Designing an antibody against phage tail protein I

How can an antibody grip a surface that mixes exposed hydrophobic side chains, open loop backbone and charged helices? The first call for nonpolar partners, the second for well-placed hydrogen bonds, and the third for compatible charges. That was the problem posed by this site on phage tail protein I from an Acidobacteriota bacterium. All structures and binding effects here were computed, and none was measured.

The target, possibly one domain of the protein: MSTELDRLYRGPDPGELPFGGVGTIILDAVCREPAPEVLERVRSVLSVVATKTRSTWPSDTEWQELLPPWFSAKLRVYTQAESDEIMARRRRKGWFEIPWDYGSWLDGIKERVWQWWRADIDGPYLRIELALESWPYSVGALEYLIKAAGARTVSVKE

The starting antibody Fv: VH: QVQLVQSGAEVKKPGSSVKVSCKASGGTSYFYTESWVRQAPGQGLEWMGGITSNFGTENYAQKFQGRVTITADESTSTAYMELSSLRSEDTAVYYCARWESSRPRSKIESVVWGQGTLVTVSS VL: AIRMTQSPSSVSASVGDRVTITCRASQGFSEYTAWYQQKPGRAPKLLISTNANAQSGVPSRFSGGGSGRGFTLTISSLQLEDFATYYCQQFSSGRGTFGQGTKVEIK

Co-folded model of the target and the binder:
């Protein structure tokens, strides 16, 4: 049985089926930057993630040393006051998008119910297949990473 | 469309246990999570725990860990919630709720609630 | 333990008003959120989920959004049938936590 780290670079072994009874989902990304470079950036983050388990999960402070600087720079640390102001603005103006909070991104990855299965590139298109461990699932933290790495859009294929 | 029908109201003494059933009928789901949510008189919604189909994985709120057991019987399409060591503050309406998808590996399409089961704990 | 805090706890409003309710998680968590409407004596009804397909039968005046720790529900033009209590819920992996609720009352 392949590990997630193995699959990040080589995919599953030939004929290997996803664990569990739910199969896989597919994320389709349209890359603004060259797709191989986007994939390599995604791998640079996920290769660290794939070596950790919930029981060995580093603290937020330890993650500052583990995350590649290019990606940690795309995350924000919001103070309580800043978070309160953002929520006050949302009450006045309705929804608007903000960069992901550092702690929120880490929590999203820690609590993920997917594992990387394989990736394929076709021109500007990057297709990522994820094996599911449970349902419902969240891919928001992964989608943010893929966009930060140079994708214009990312969506779950229906 | 799926419907959830719960067992009837119960009156229990402190220290005893209650087991509420939730039978699903009339629909199809590819994935679902069956959750149990209670609401004490005049209070808000309180998530107790849930079980995910196809995995059998159970999750419980910390407050109820050790007192609640959630099970599912796929052959009868019935889920159960058992709460032990009952106290008067456990008096509430208990709901089963199901997050569902009818398409493989899709997002949640609907949430369906049972009618609720009043459990009264009094001496 | 994750806590979900809704704000405001109640609001007095008139038909036609724009109402925005916010919900904040005590820890960062997934964008999986749901908003429910509940009327007295009734089970809650799902209005919006950030990770679900479009909900049939929910009027277009209801909209939601958010990521990380902060989430909103907006009613763009309040109607008589919208006076109710609203709950947010954050969920993932079969786990969920509700906010304490926001009561929307007629002014």
């Amino acid at each position: 049985m392949s590990t997630e780290l193995d699959r990040l670079y080589r995919g599953p072994d030939p004929g290997e089926l996803p664990f569990g009874g739910v199969g896989t989902i597919i994320l389709d990304a349209v890359c603004r930057e060259p797709a191989p470079e986007v994939l390599e950036r995604v791998r640079s983050v996920l290769s660290v993630v794939a070596t950790k388990t919930r029981s060995t999960w580093p603290s937020d402070t330890e993650w500052q040393e583990l995350l590649p600087p290019w990606f940690s720079a795309k995350l924000r640390v919001y103070t309580q006051a800043e978070s309160d102001e953002i929520m006050a603005r949302r009450r006045r103006k309705g929804w608007f998008e903000i960069p992901w909070d550092y702690g929120s991104w880490l929590d999203g990855i820690k609590e993920r119910v997917w594992q990387w299965w394989r990736a394929d590139i076709d021109g500007p298109y990057l297709r990522i297949e994820l094996a599911l461990e449970s349902w419902p699932y969240s891919v928001g933290a992964l989608e943010y990473l893929i966009k930060a790495a140079g994708a214009r859009t990312v969506s779950v294929k229906e | 469309q799926v419907q959830l029908v719960q067992s009837g109201a119960e009156v229990k003494k402190p220290g005893s246990s209650v087991k509420v059933s939730c039978k699903a009928s009339g629909g199809t789901s590819y994935f679902y999570t069956e959750s149990w949510v209670r609401q004490a008189p005049g209070q808000g919604l309180e998530w107790m725990g849930g079980i995910t189909s196809n995995f059998g994985t159970e999750n419980y709120a910390q407050k109820f860990q050790g007192r609640v057991t959630i099970t599912a019987d796929e052959s009868t399409s019935t889920a159960y919630m058992e709460l032990s060591s009952l106290r008067s503050e456990d008096t509430a309406v208990y709901y089963c709720a199901r997050w569902e998808s009818s398409r493989p590996r899709s997002k949640i399409e609907s949430v369906v609630w049972g009618q609720g089961t009043l459990v009264t704990v009094s001496s | 333990a994750i806590r979900m805090t809704q704000s405001p706890s109640s609001v007095s409003a008139s038909v036609g008003d724009r109402v925005t309710i916010t919900c904040r998680a005590s820890q960062g968590f997934s964008e999986y959120t749901a908003w429910y409407q509940q009327k007295p004596g009734r089970a809650p009804k799902l209005l919006i989920s950030t990770n679900a397909n479009a909900q049939s039968g929910v009027p277009s005046r209801f909209s939601g959004g958010g990521s990380g720790r902060g989430f909103t529900l907006t009613i763009s033009s309040l109607q008589l049938e919208d006076f109710a209590t609203y709950y947010c819920q954050q969920f993932s992996s079969g786990r969920g936590t509700f906010g304490q609720g926001t009561k929307v009352e007629i002014k």

Numbering runs sequentially along each chain. Antibody residues carry VH or VL, and all others belong to the target. The starting design served as the first lead.

1. We began with VL Glu31Arg in CDR-L1. The glutamate hydrogen-bonded to Ser138 and the Gly140 backbone, though it sat near the like charge of Glu143. Grafting this mutation onto the current lead loosened its predicted grip. No reliable pose emerged, so the new contacts were unknown. Those hydrogen bonds may have been worth more than relief from the repulsion.

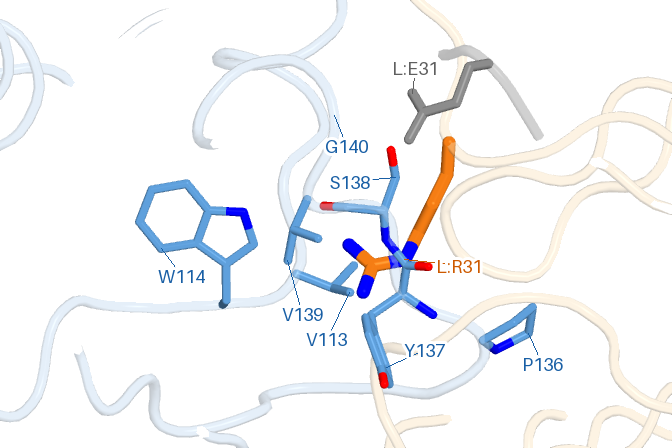
VL Glu31Arg is laid onto the earlier pose near Ser138 and Gly140, with the old side chain gray, the new one orange and target residues blue. Throughout, dashed lines are the polar contacts of just the one model drawn; the text counts only contacts that most of the models share.

2. Next came VH Arg105Thr with VH Ile108Val, both in CDR-H3. The arginine touched Thr24, Ile25 and Tyr137, while the isoleucine rested on Trp135 and Pro136. The takeaway was that predicted binding improved, and this candidate became the lead. The valine kept both contacts, the threonine's backbone hydrogen-bonded to Trp135, and VH Arg103 gained a salt bridge with Glu158. Smaller side chains perhaps let the loop settle, but neither mutation could be credited alone.

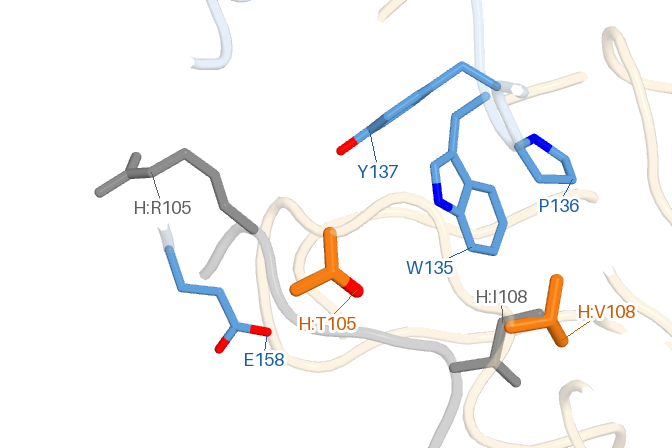
VH Arg105Thr and VH Ile108Val appear near Trp135, Pro136, Tyr137 and Glu158, with the old binder laid onto the new pose.

3. Here we examined VL Phe91Gln, in CDR-L3, where the ring lay against Pro136. Modelled binding was essentially unaffected, and the lead stood. The glutamine only grazed Pro136, while VH Thr52 gained a hydrogen bond to Ser134. The ring's contact was apparently minor or replaceable.

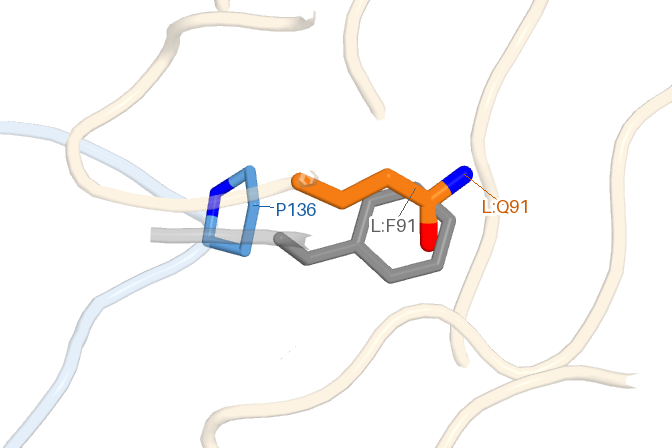
VL Phe91Gln is shown beside Pro136.

4. VH Phe55Leu altered a CDR-H2 ring that covered Val22, Leu132, Glu133 and Ser134. For this candidate, the expected strength of binding persisted, so the lead was kept. The leucine retained Val22 and Ser134, and VH Asn59 added a hydrogen bond to Ser134. A smaller nonpolar group seemed sufficient here.

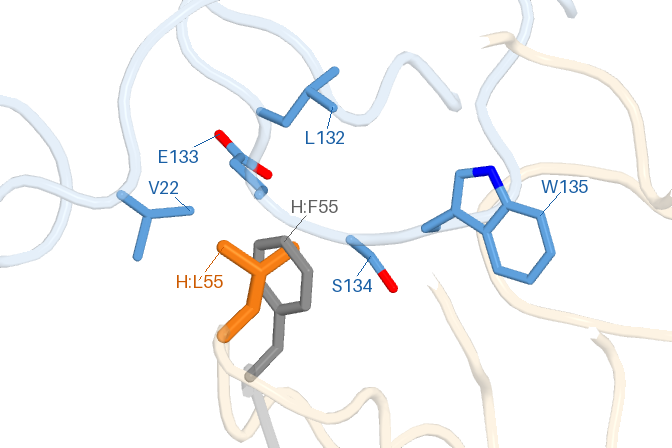
VH Phe55Leu is shown with Val22 and the stretch from Leu132 to Trp135.

5. VH Pro104Thr replaced a CDR-H3 proline that merely brushed Ile25 and Tyr137. In the prediction, this candidate looked like neither a better nor a worse binder than the current lead, which stayed. The threonine only skimmed Tyr137, suggesting that this side chain contributed little.

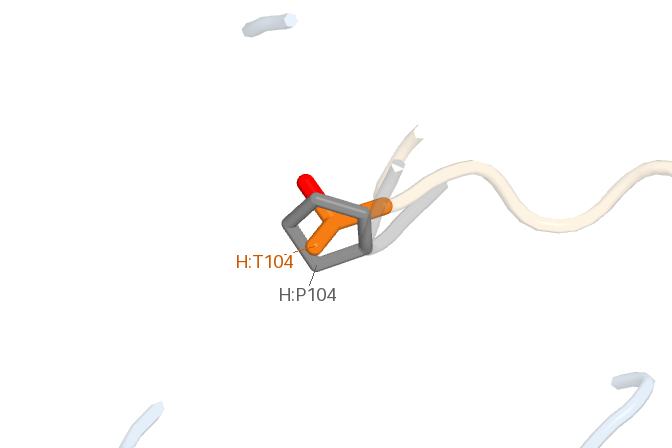
VH Pro104Thr is shown with no target residue close enough to draw.

6. VL Phe29Glu put a charge in CDR-L1, where the phenylalanine met Trp100 and Gly140. Grafting it onto the current lead left the computed grip about unchanged, and it was not adopted. The glutamate still lay against Trp100, and VL Ser67 gained a hydrogen bond to Trp95. The aromatic ring was probably dispensable.

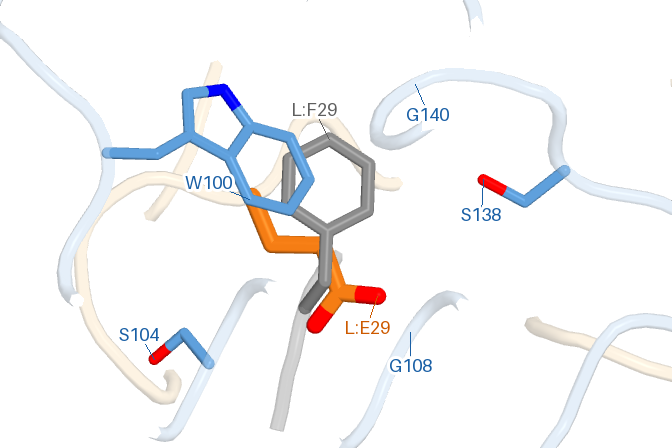
VL Phe29Glu is shown near Trp100, Ser104 and Gly140.

7. VH Ser106Gly removed a CDR-H3 side chain. The serine leaned on Tyr137 and hydrogen-bonded to it through its own backbone. The takeaway this time was that modelled binding improved, giving a new lead. The pose shifted, the glycine formed a backbone-to-backbone hydrogen bond with Tyr137, and VL Tyr32 regained its bond to that residue's backbone. Glycine's small size and flexibility likely allowed the two main chains to pair.

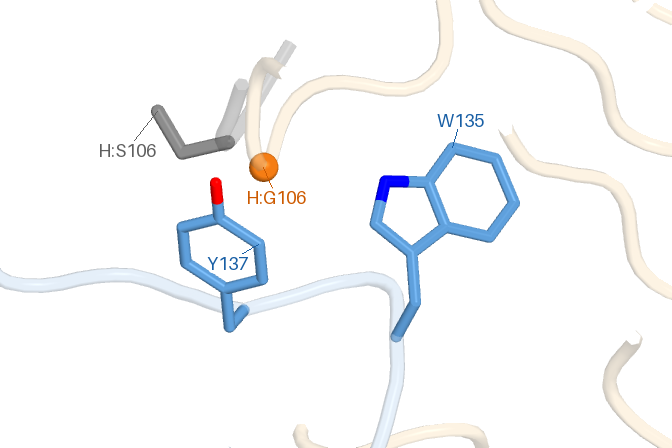
VH Ser106Gly is shown beside Trp135 and Tyr137.

8. We then examined VH Phe31Met, in CDR-H1, together with VH Pro104Ile. The phenylalanine lay on Trp135, and the proline now touched Glu158. Predicted binding was greatly diminished, and the lead was retained. Both replacements kept those partners, but VH Thr57 lost Glu133 and Ser134, and VH Trp99 lost Pro136. Methionine may have supported the tryptophan less well than a flat ring, although the two mutations' effects could not be separated.

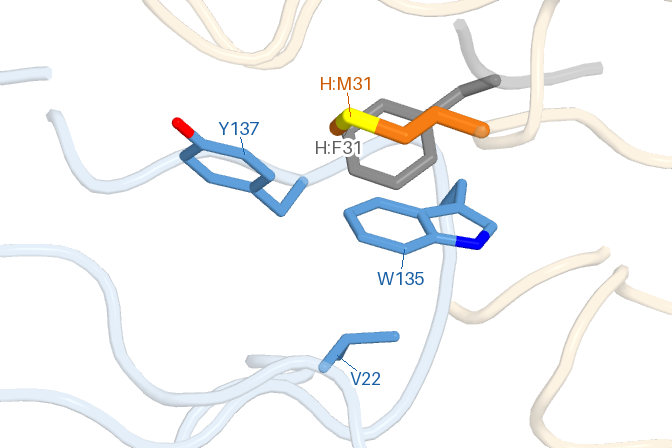
VH Phe31Met is shown with Val22, Trp135 and Tyr137.

9. VL Tyr32Leu changed a CDR-L1 residue that hydrogen-bonded to the Tyr137 backbone and touched Ser138. For this candidate, the computed strength of binding grew substantially, and it took over as lead. The leucine nestled against Pro136, Tyr137 and Ser138, while VH Asn54 reached Val22 and VH Thr57 hydrogen-bonded to Ser134. A compact nonpolar fit apparently outweighed the lost hydrogen bond, which would have had to compete with water.

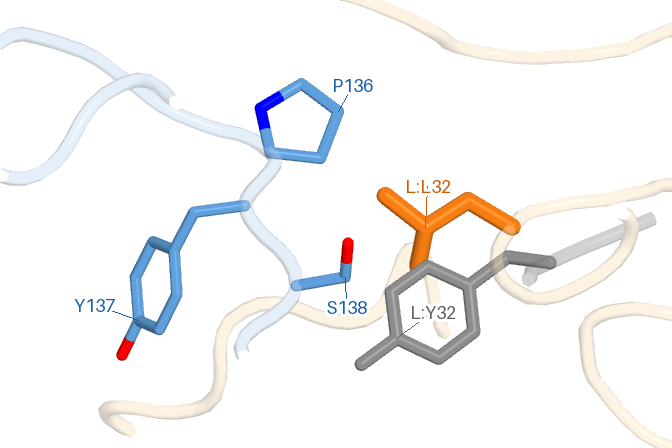
VL Tyr32Leu is shown against Pro136, Tyr137 and Ser138.

10. VH Lys107Glu was paired with VL Ser93Gly. The CDR-H3 lysine scarcely reached Trp135 and Tyr137, whereas the CDR-L3 serine hydrogen-bonded to Arg54 and Glu111. This candidate was predicted to be a worse binder than the current lead, and was dropped. The glutamate remained peripheral, and the glycine lost the serine's bonds. The missing hydroxyl was a plausible cause, though the charge reversal may have contributed.

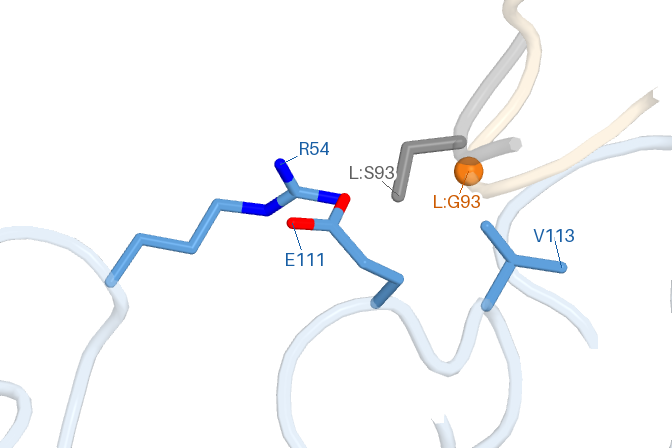
VL Ser93Gly is shown near Arg54, Glu111 and Val113.

11. VH Phe55Tyr came with VL Glu31Leu. The phenylalanine spanned Val22 and Leu132 through Trp135, while the glutamate touched Trp100 and bonded to Ser138 and Gly140. Grafting both onto the current lead sharply loosened its modelled grip, so neither was kept. The tyrosine held only Glu133 and Ser134. The leucine kept Trp100 and bonded to Ser138 through its backbone, but lost Gly140. Either set of losses could have been responsible.

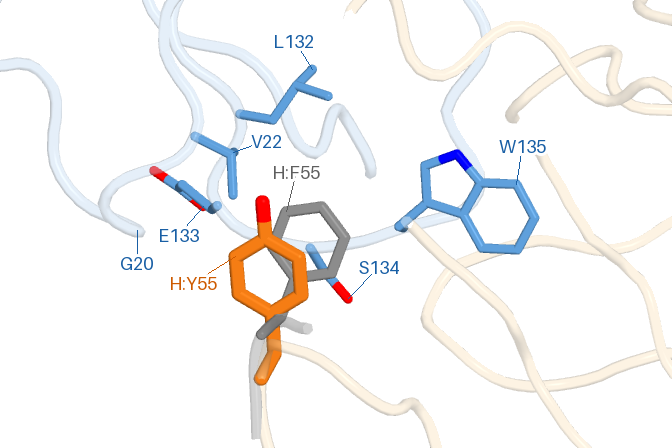
VH Phe55Tyr is shown with Gly20, Val22 and Leu132 through Trp135.

12. VH Pro104Lys returned to the proline resting against Glu158. The takeaway was that expected binding held steady, as did the lead. The lysine kept that contact and hydrogen-bonded to the backbones of Val22 and Thr24, but VH Thr105 lost its bond to Glu158. Gains and losses may have cancelled.

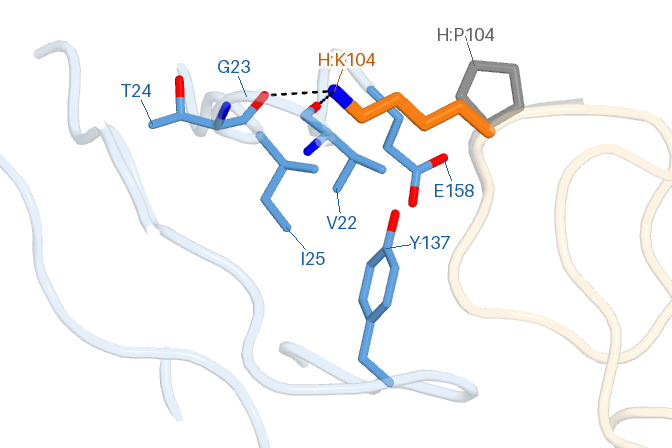
VH Pro104Lys is shown near Val22, Thr24 and Glu158.

13. Here we examined VL Ser92Arg, at a CDR-L3 serine that hardly touched Glu111. Computed binding was severely diminished, and the mutation was set aside. The arginine made salt bridges with Asp107 and Glu111, yet VH Phe55 lost Trp135 and VH Thr57 lost Ser134. Accommodating the long side chain may have disturbed CDR-H2 across the interface, at a cost the salt bridges did not repay.

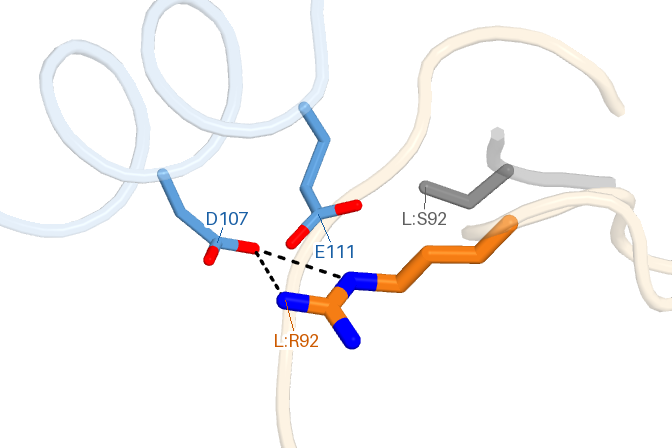
VL Ser92Arg is shown with Asp107 and Glu111.

14. VH Phe31Leu changed only the CDR-H1 ring lying on Trp135. For this candidate, the predicted strength of binding shrank, and the lead remained. The leucine still touched Trp135, though distant contacts such as VH Thr105 with Glu158 disappeared. Together with the methionine candidate, this suggested a preference for an aromatic partner, which the contacts alone did not explain.

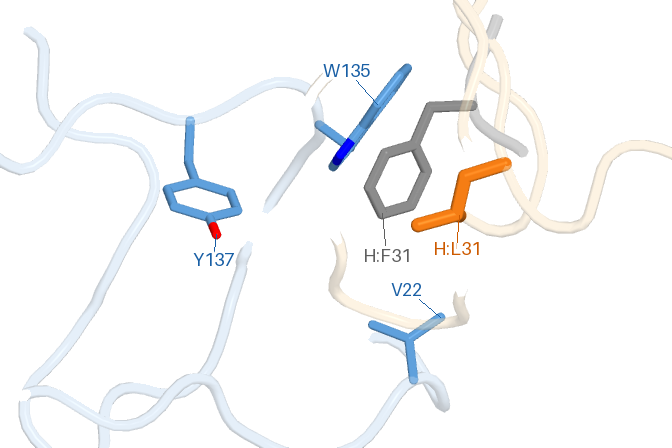
VH Phe31Leu is shown with Val22, Trp135 and Tyr137.

15. VH Phe55Tyr, now alone, added a hydroxyl to the ring covering Val22 and Leu132 through Trp135. In the model it looked like a worse binder than the current lead, and was not carried forward. The tyrosine touched Val22 and bonded to the Gly21 backbone, but left Leu132 through Trp135. Since leucine had been tolerated, the extra length or polarity was probably at fault. The larger drop in candidate 11 implied that VL Glu31Leu had carried its own cost.

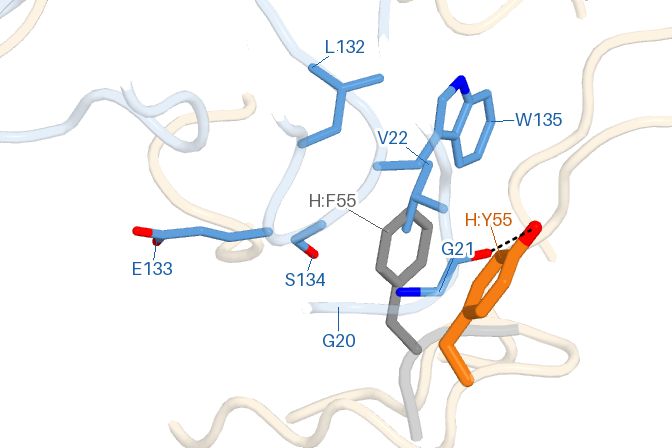
VH Phe55Tyr is shown with Gly21, Val22 and Leu132 through Trp135.

16. VH Gly106Arg was combined with VL Gly28Arg. The VH glycine's backbone bonded to Tyr137 and Glu158, and that of the CDR-L1 glycine to Asp107. Grafting both onto the current lead greatly loosened its expected grip, and the lead stood. VH Arg106 formed a salt bridge with Glu158 but lost the backbone-to-backbone bond with Tyr137, while VL Arg28 found no stable partner. Bulk at either position may have spoiled a close approach.

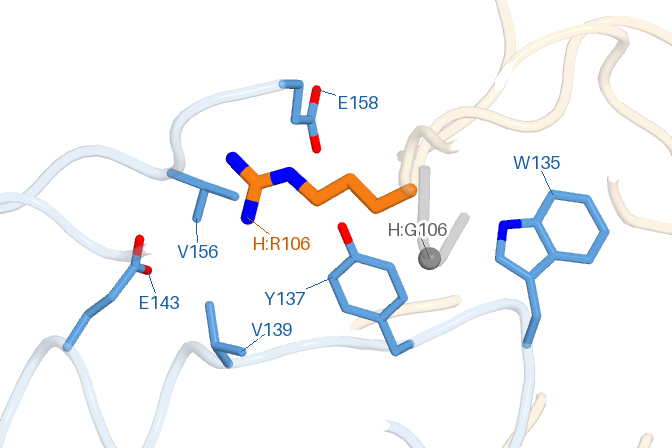
VH Gly106Arg is shown near Tyr137, Val156 and Glu158.

The best design was therefore candidate 9, carrying VH Arg105Thr, VH Ser106Gly, VH Ile108Val and VL Tyr32Leu. It was predicted to bind far better than the starting antibody, with a confidently modelled interface.

Its sequence: VH: QVQLVQSGAEVKKPGSSVKVSCKASGGTSYFYTESWVRQAPGQGLEWMGGITSNFGTENYAQKFQGRVTITADESTSTAYMELSSLRSEDTAVYYCARWESSRPTGKVESVVWGQGTLVTVSS VL: AIRMTQSPSSVSASVGDRVTITCRASQGFSELTAWYQQKPGRAPKLLISTNANAQSGVPSRFSGGGSGRGFTLTISSLQLEDFATYYCQQFSSGRGTFGQGTKVEIK

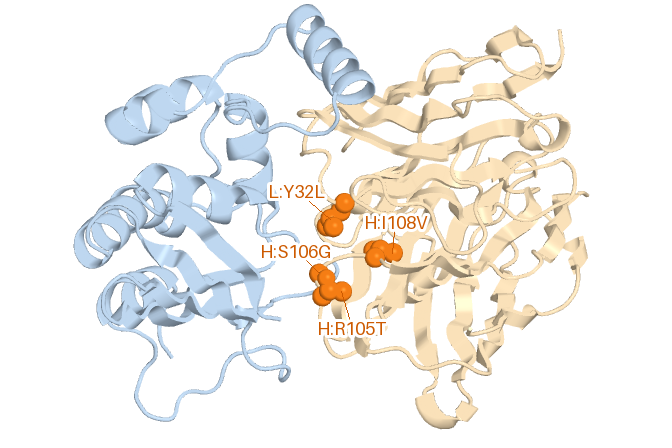
The whole final complex shows the target in pale blue and the antibody in pale orange, with side chains that differ from the start as orange spheres.

What, then, did this target want? The predictions favored a close, largely nonpolar fit around the loop from Trp135 to Ser138. That meant phenylalanine at VH 31 against Trp135, alongside VH Trp99, and leucine at VL 32. It also meant glycine at VH 106 for backbone pairing with Tyr137, with threonine at VH 105 and valine at VH 108 favored as a pair. Near Val22, VH 55 accepted phenylalanine or leucine. The polar contacts that seemed worth keeping were those of VL Glu31 with Ser138 and Gly140 and, less certainly, VL Ser93 with Arg54 and Glu111. VL 29, VL 91 and VH 104 tolerated the single mutations tried.

The predictions argued against tyrosine at VH 55, an aliphatic residue at VH 31, and adding arginine simply because an acidic residue lay nearby. Every candidate that introduced arginine was predicted to bind worse, even when new salt bridges formed.